# Side-chain recognition between a minibinder and a DUF2589 protein

The target is a DUF2589 domain-containing protein from the Telluria group.

Target sequence: MNSINELFTVIRMAYAATFADAVASAADAHVEAALRNADGSLALEGAFGLPMRIDLIPRRGAQAGKSLSIDSEQRMLFSVHAVSMPPATLYIAPFVWDCISLRISGMTAQQAGAVLAPWFMEWFDPHDTNRQNQEGLFGVVHFLSDPCEEGGMVAANLDLGSAPPEALEDLLARLAAAGASDIRLA

Starting binder sequence: MRLIVTFIAPDGEEVELDIDEDTDELTDKQKQHLRFLKKQLNRGYEGDKVKFSARELANQLFPDLDEDDEVEVRIYDPDTGKEKILIV

Co-folded model of the target and the binder:
């Protein structure tokens, strides 16, 4: 593996292929729909007021109107990578694109949230302006849990959805620039 | 999607969630936490990863939990037969 970008591209590709197949098989579905209140505004929850997206909502068939979650069973196996991103060190353990455990040292939960929330909103596409790519996907993040203190680190769960590898690289760069000392992906 | 999750709070209060994607008893965010937990269980994730997700769900259901409170969580996926019991 020659770069972080190449690693993230391969990890995303394994998940995105399963997602793209599901989109094609659904024939007619809402893809990556943002959850909204009855008045059409984004449904925002938690301490940082974050929205979320659902993978698929079929329009027809036995599953019509139901929220479906794509589950790729593929997980690359590799040894933990340690990568320098001064002043931080990045540790990458095997993860699946839609199910990332994020751990951060050197910041409080409030400081991490101040970085994570704007980043999430930028890659969420809150106005649904993105177009579907060749995979049939919109290139958007789906879910971020509220960052909280756990065992001397800040912890959060992240579903990158269809976001490109550049979204994760951007997150890591923002955390390093904000003073994170360790950043762990698993 | 279906998942059965049982929480036993420190005071002995027990809450069982039999989650179907059709239920309207849970908020959309609570359902997303459950989807995350189900994925972790079925992918064979261990240790702190599953515990964090289970704790986040417990915090949503029991907002008065103190940081030091321990909650027993029993997770069963009837679709796959996989099961896990945690103290979080």

Every structure and binding outcome described here is a computational prediction, not a measurement.

## The middle of the first helix

F36E/K39E/Y45K in the binder gives a mutant predicted to bind far more poorly than the parent sequence, here the starting design. In the parent, F36 of the first helix rests against target C99, F143, N157 and L158. Binder K39 forms a salt bridge with target D98 and a hydrogen bond with target S69, while loop residue Y45 lies against target R75 and C99. The mutant cannot be placed reliably, so its contacts are unknown. Burying a charge at 36 and setting an acid beside target D98 are both plausible costs.

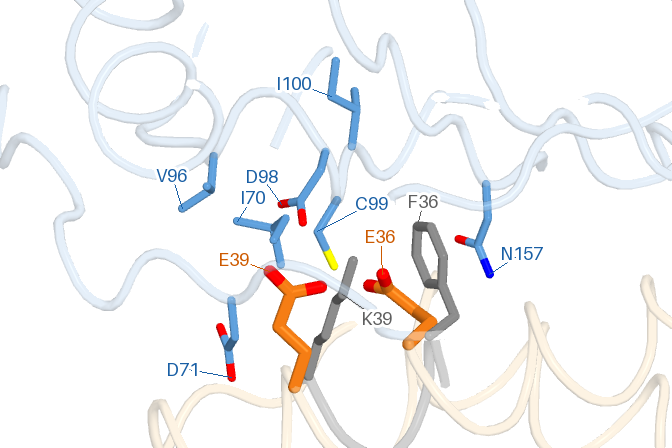
F36E and K39E overlaid on the parent's pose near target D71, D98, C99 and N157, with old side chains in gray, new ones in orange and target residues in blue. Only one of the repeated predictions is pictured each time, with dashes for its possible hydrogen bonds; a bond that most other predictions lack is treated as absent in the text.

Computationally, the binder carrying F36Q/E56F binds unfavorably compared with the parent sequence, and its position on the target is uncertain. Glutamine brings no charge to position 36, but it still replaces a flat, nonpolar ring with a flexible, polar group. Binder E56, in the second helix, only grazes target D146 and C148, so a ring there may find little to cover.

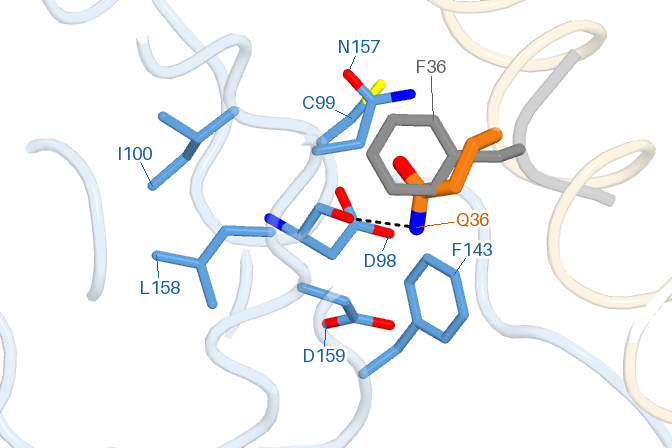
F36Q among target C99, F143, N157 and L158.

## Across both helices

D48Q/F52K is flagged for a predicted loss of affinity. In the parent sequence, F52 of the second helix covers a patch of target strands formed by C148, E150, A155, A156 and N157, while binder D48 just reaches target R103. No dependable complex emerges for the mutant. Lysine could in principle pair with target E150, but it is probably a poor cover for the small, nonpolar side chains nearby.

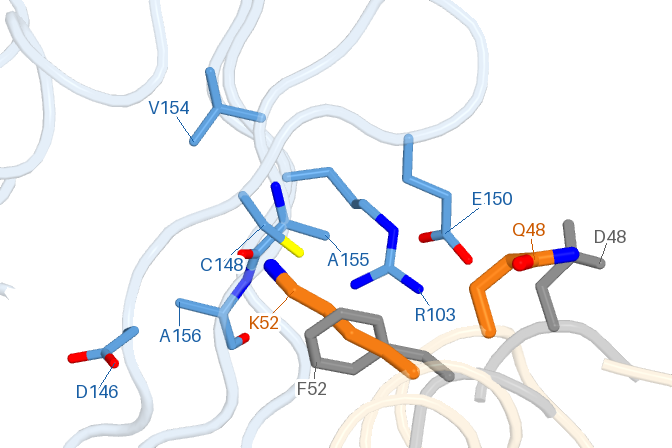
F52K and D48Q overlaid on the parent's pose, with target R103, C148, E150 and A155.

As far as binding the target goes, R35Y/R43E/F52L is predicted to be strongly detrimental. Binder R43, in the first helix, forms salt bridges with target D71 and D98 and a hydrogen bond to the backbone of target S72. Glutamate would likely repel both acids. Leucine also offers less surface than F52, whereas binder R35 has only glancing contacts to lose. The mutant has no clear binding geometry, and the three effects cannot be separated.

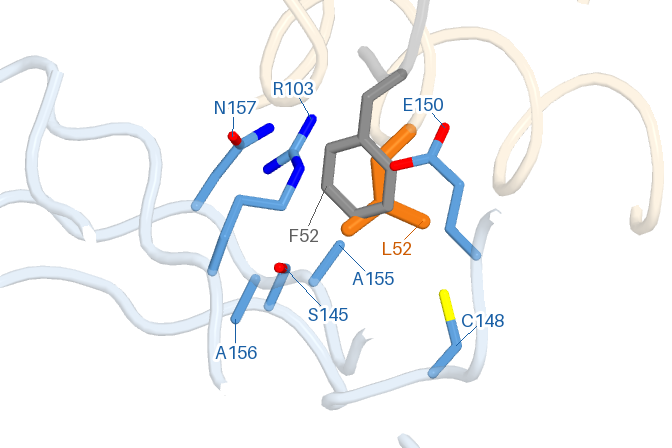
F52L overlaid on the parent's pose, with target C148, E150, A155, A156 and N157.

Given F36D/E67D, binding is expected to be greatly diminished, and the complex is poorly defined. Binder E67 lies in a loop with no lasting target contact, and its mutation preserves the charge. Suspicion therefore falls on F36D, which would put a short, strongly hydrated carboxylate where the ring meets target F143 and L158.

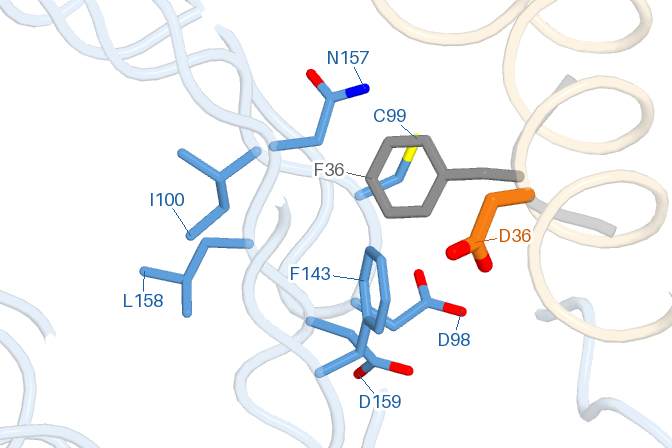
F36D among target D98, F143, L158 and D159.

Between the parent sequence and the Q40F/D48N/E56R mutant, the better predicted binder is the parent. Its Q40, in the first helix, leans on target C99, while its D48 and E56 sit at the margin. Phenylalanine may be too bulky at 40, or the loss of negative charge may matter. Without a trustworthy model of the mutant complex, the contacts do not decide.

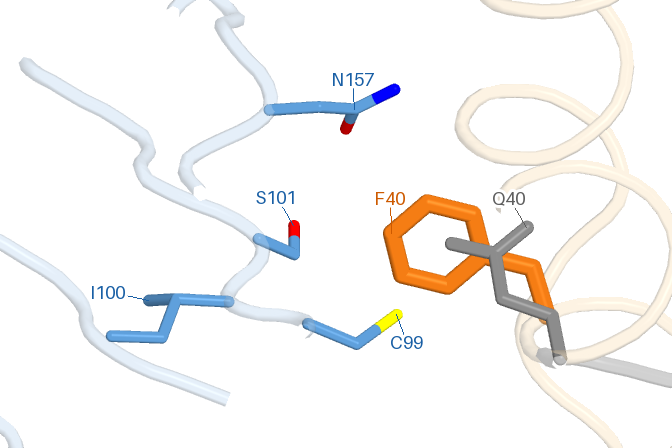
Q40F beside target C99, I100, S101 and N157.

E21T/Q32Y/F36W in the binder is predicted to weaken binding and leaves the docking uncertain. In the parent sequence, loop residue E21 skims target S67, and Q32 lies against target M52 and F143. Binder positions 32 and 36 are a helical turn apart and both meet target F143, so enlarging them together may crowd the site, even though 36 stays aromatic.

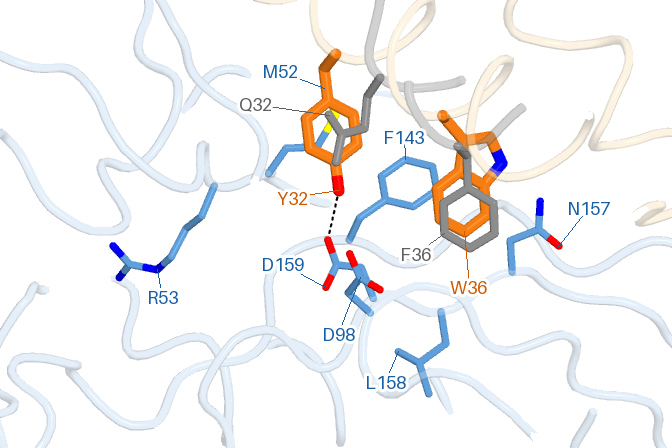
F36W and Q32Y with target M52, F143, N157 and L158.

In the calculations, the binder carrying F36K/K49I/S53E binds very unfavorably compared with the parent sequence and finds no convincing orientation. The parent's K49, in the second helix, touches target S101 and A186 and hydrogen bonds to the latter's backbone. Its S53 hydrogen bonds to target N157. Isoleucine has no side-chain donor, and the other mutations bring charges to either side of target N157, where shedding water is probably costly.

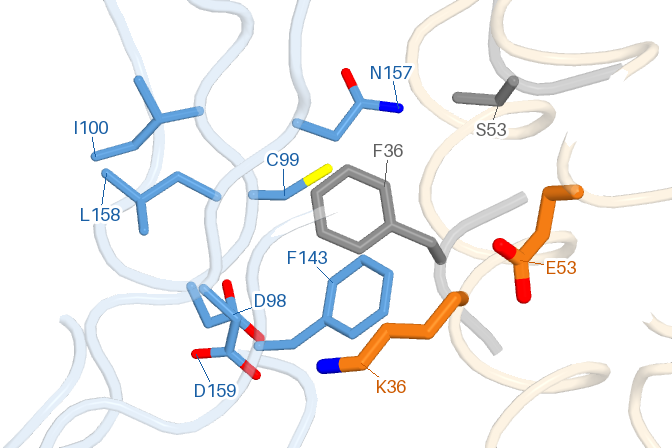
F36K and S53E with target C99, F143, N157 and D159.

## The rim, the loops and the central patch

The flag on R35S/D48Y is a large predicted loss of affinity. Both binder positions are peripheral in the parent sequence: R35 brushes target I54, S67 and S69, and D48 brushes target R103. Tyrosine removes a negative charge near that arginine and adds bulk, but such light contacts do not readily explain so large an effect. The mutant's placement is unresolved.

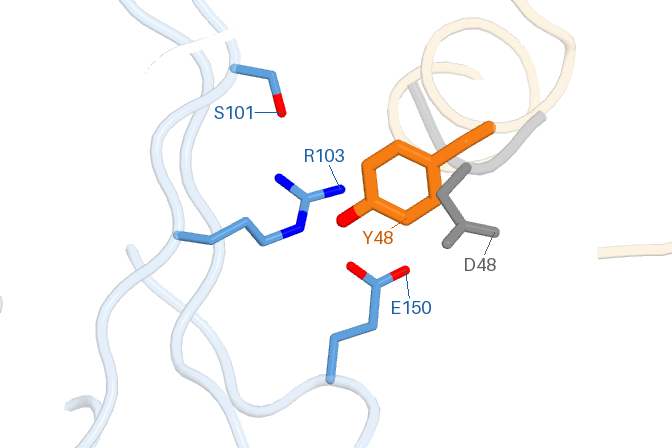
D48Y overlaid on the parent's pose, with target S101, R103 and E150.

For target binding, K39I/Q40R/S53T is computed to be highly detrimental, with no reliable bound structure. Isoleucine cannot reproduce the polar bonds from binder K39 to target D98 and S69, and arginine one position along does not rescue the mutant. Threonine keeps a hydroxyl at 53, although its branch may fit poorly against target N157. None of the mutations so far is retained.

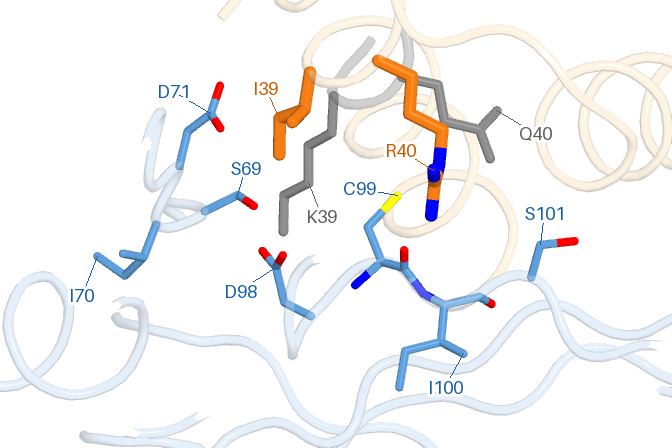
K39I and Q40R overlaid on the parent's pose, with target S69, D71, D98 and C99.

Given D18E/R35S, binding is expected to improve, and this mutant becomes the parent sequence. Binder position 18, in the second strand, has no persistent target contact before or after. The shorter S35 keeps only a light touch on target S69. Elsewhere, binder D28 gains contact with target I54 and a hydrogen bond to target S67, and binder H33 meets target F143. Binder D22 and Y45 lose their links to target K66 and R75, respectively.

Removing the long arginine may let the first helix settle differently, although a contribution from D18E cannot be excluded. Since R35S is tolerated here, D48Y becomes the likelier cause of the loss with R35S/D48Y.

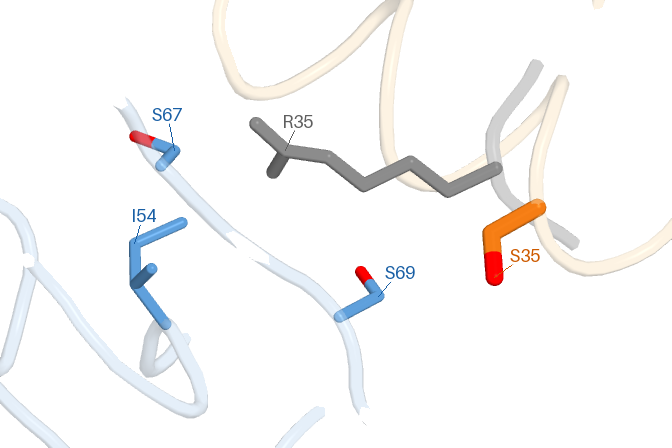
R35S beside target I54, S67 and S69.

Of the new parent sequence and its D24G/F36I mutant, the parent is by far the better predicted binder. Binder D24, in a loop, only skims target K66, whereas F36 now reaches target D159 as well as its earlier partners. The mutant cannot be docked with confidence. Isoleucine is nonpolar but branched, which suggests that this patch needs a particular shape as well as hydrophobicity. Glycine may also loosen the loop.

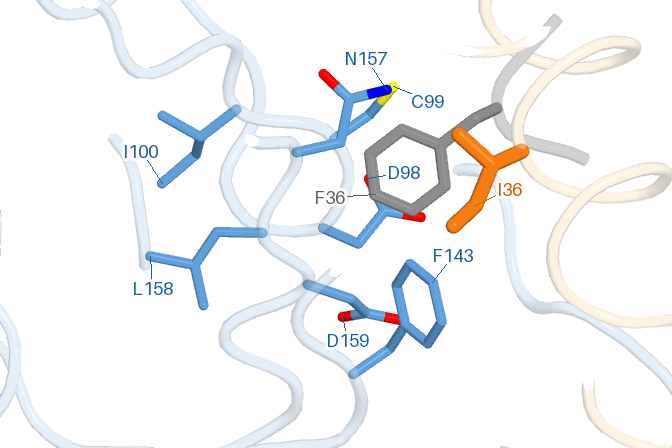
F36I among target C99, F143, N157, L158 and D159.

D24L/D66E in the binder is predicted to strengthen binding, and both mutations pass into the parent sequence. L24 gives up the faint contact with target K66, and loop position 66 makes no sustained contact with either acid in place. The one gain is a hydrogen bond from binder R43 to the backbone of target C99. The contacts at the mutated positions do not explain the improvement.

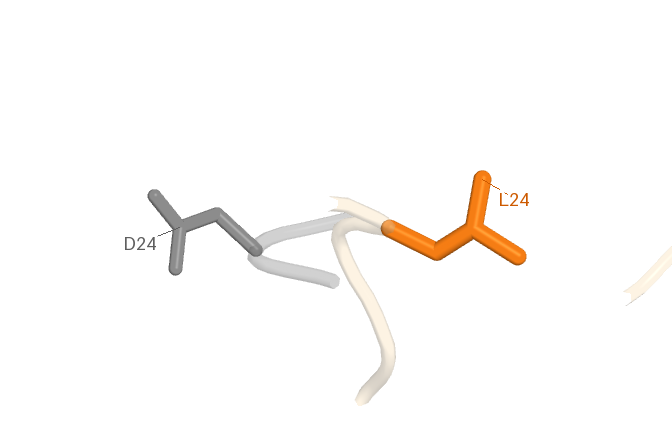
D24L with the earlier binder overlaid on the new pose and no target residue near enough to draw.

## The helix ends and their neighbors

Computationally, the binder carrying D28W/F36N binds much less favorably than the parent sequence, and its arrangement is uncertain. Binder D28, near the start of the first helix, lies against target L35 and I54 and hydrogen bonds to target S67. A ring might suit those aliphatic neighbors, but any benefit could be masked by exchanging F36 for a small polar amide.

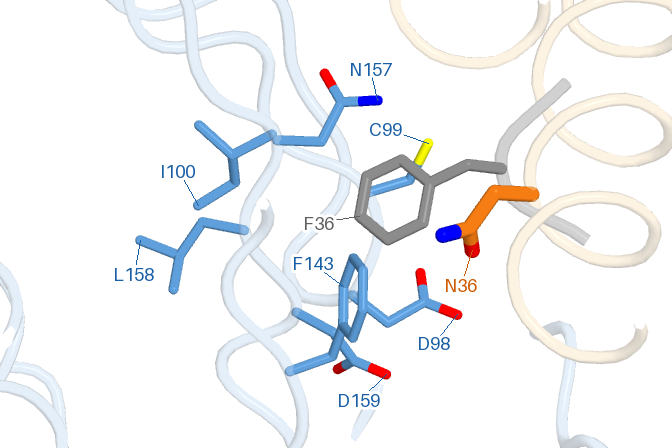
F36N among target C99, F143, N157 and L158.

D48T/S53N is flagged for a steep drop in predicted affinity. In the current parent sequence, D48 forms a salt bridge with target R103, although it also lies near the like charge of target E150. Threonine would remove both the attraction and the repulsion. Asparagine may be too long to copy the hydrogen bond from binder S53 to target N157. No credible mutant complex is available to distinguish these effects.

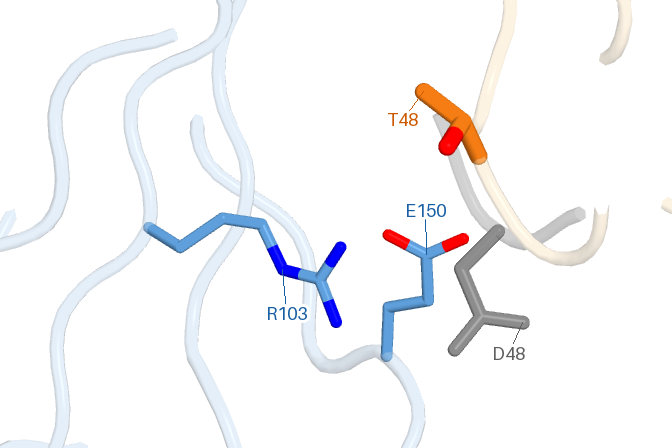
D48T overlaid on the parent's pose, with target R103 and E150.

As far as binding the target goes, L24D/D28F/E56Q is predicted to be strongly beneficial, and all three mutations are kept. Binder F28 lies against target L35, I54 and S67, trading the aspartate's hydrogen bond for a broad nonpolar face. The restored D24 again grazes target K66, and Q56 touches target S145 and C148 as lightly as E56 does.

Elsewhere, binder Q40 gains contact with target C99, and binder R43 gains a salt bridge to target D71 while losing its bond to the C99 backbone. Binder Y45 leaves target A186, and binder D48 is no longer close to target E150. Matching a ring to leucine and isoleucine is the most direct explanation, but no mutant isolates D28F.

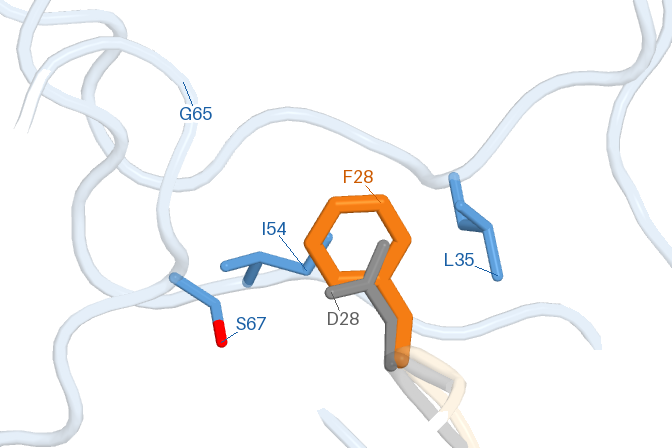
D28F with target L35, I54, G65 and S67.

## The whole interface

This last mutant is the best design overall and is predicted to bind far better than the start, with a confidently modelled interface. Its net mutations are D18E/D28F/R35S/E56Q/D66E.

Final binder sequence: MRLIVTFIAPDGEEVELEIDEDTDELTFKQKQHLSFLKKQLNRGYEGDKVKFSARQLANQLFPDLEEDDEVEVRIYDPDTGKEKILIV

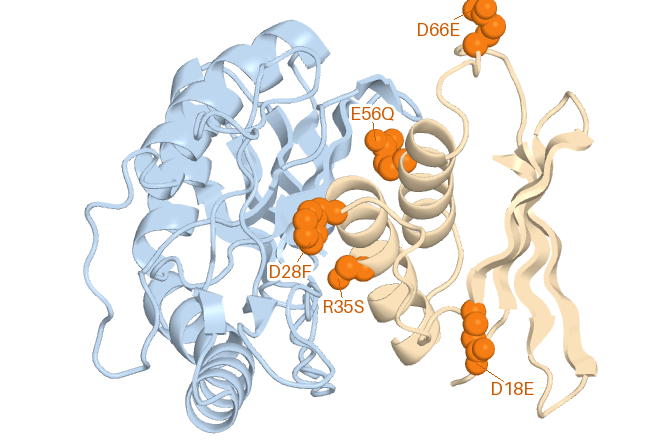
The final complex, with the target in pale blue, the binder in pale orange and side chains that differ from the start as orange spheres.

The predictions favor two helices that present three phenylalanines: F28 against target L35 and I54, F36 against target C99, F143 and L158, and F52 over target C148, A155 and A156. Every mutant that replaces F36 or F52 fares worse, although each carries other mutations too.

Around these rings, the predictions favor long basic side chains at binder 39 and 43, facing target D98 and D71, and at 29, facing target E45. Small hydroxyl groups appear to suit binder 35 and 53, which hydrogen bond to target S69 and N157 in the final model. Binder Q32, H33, Q40 and K49 add packing, Q60 hydrogen bonds to target E45, and an acid at 48 near target R103 seems worth keeping.

The predictions argue against charged, polar or differently shaped side chains at binder 36, lysine or leucine at 52, loss of the positive charge at 39 or 43, and added bulk at 40 or 53. Each of these cautions is inferred from mutations made in combination.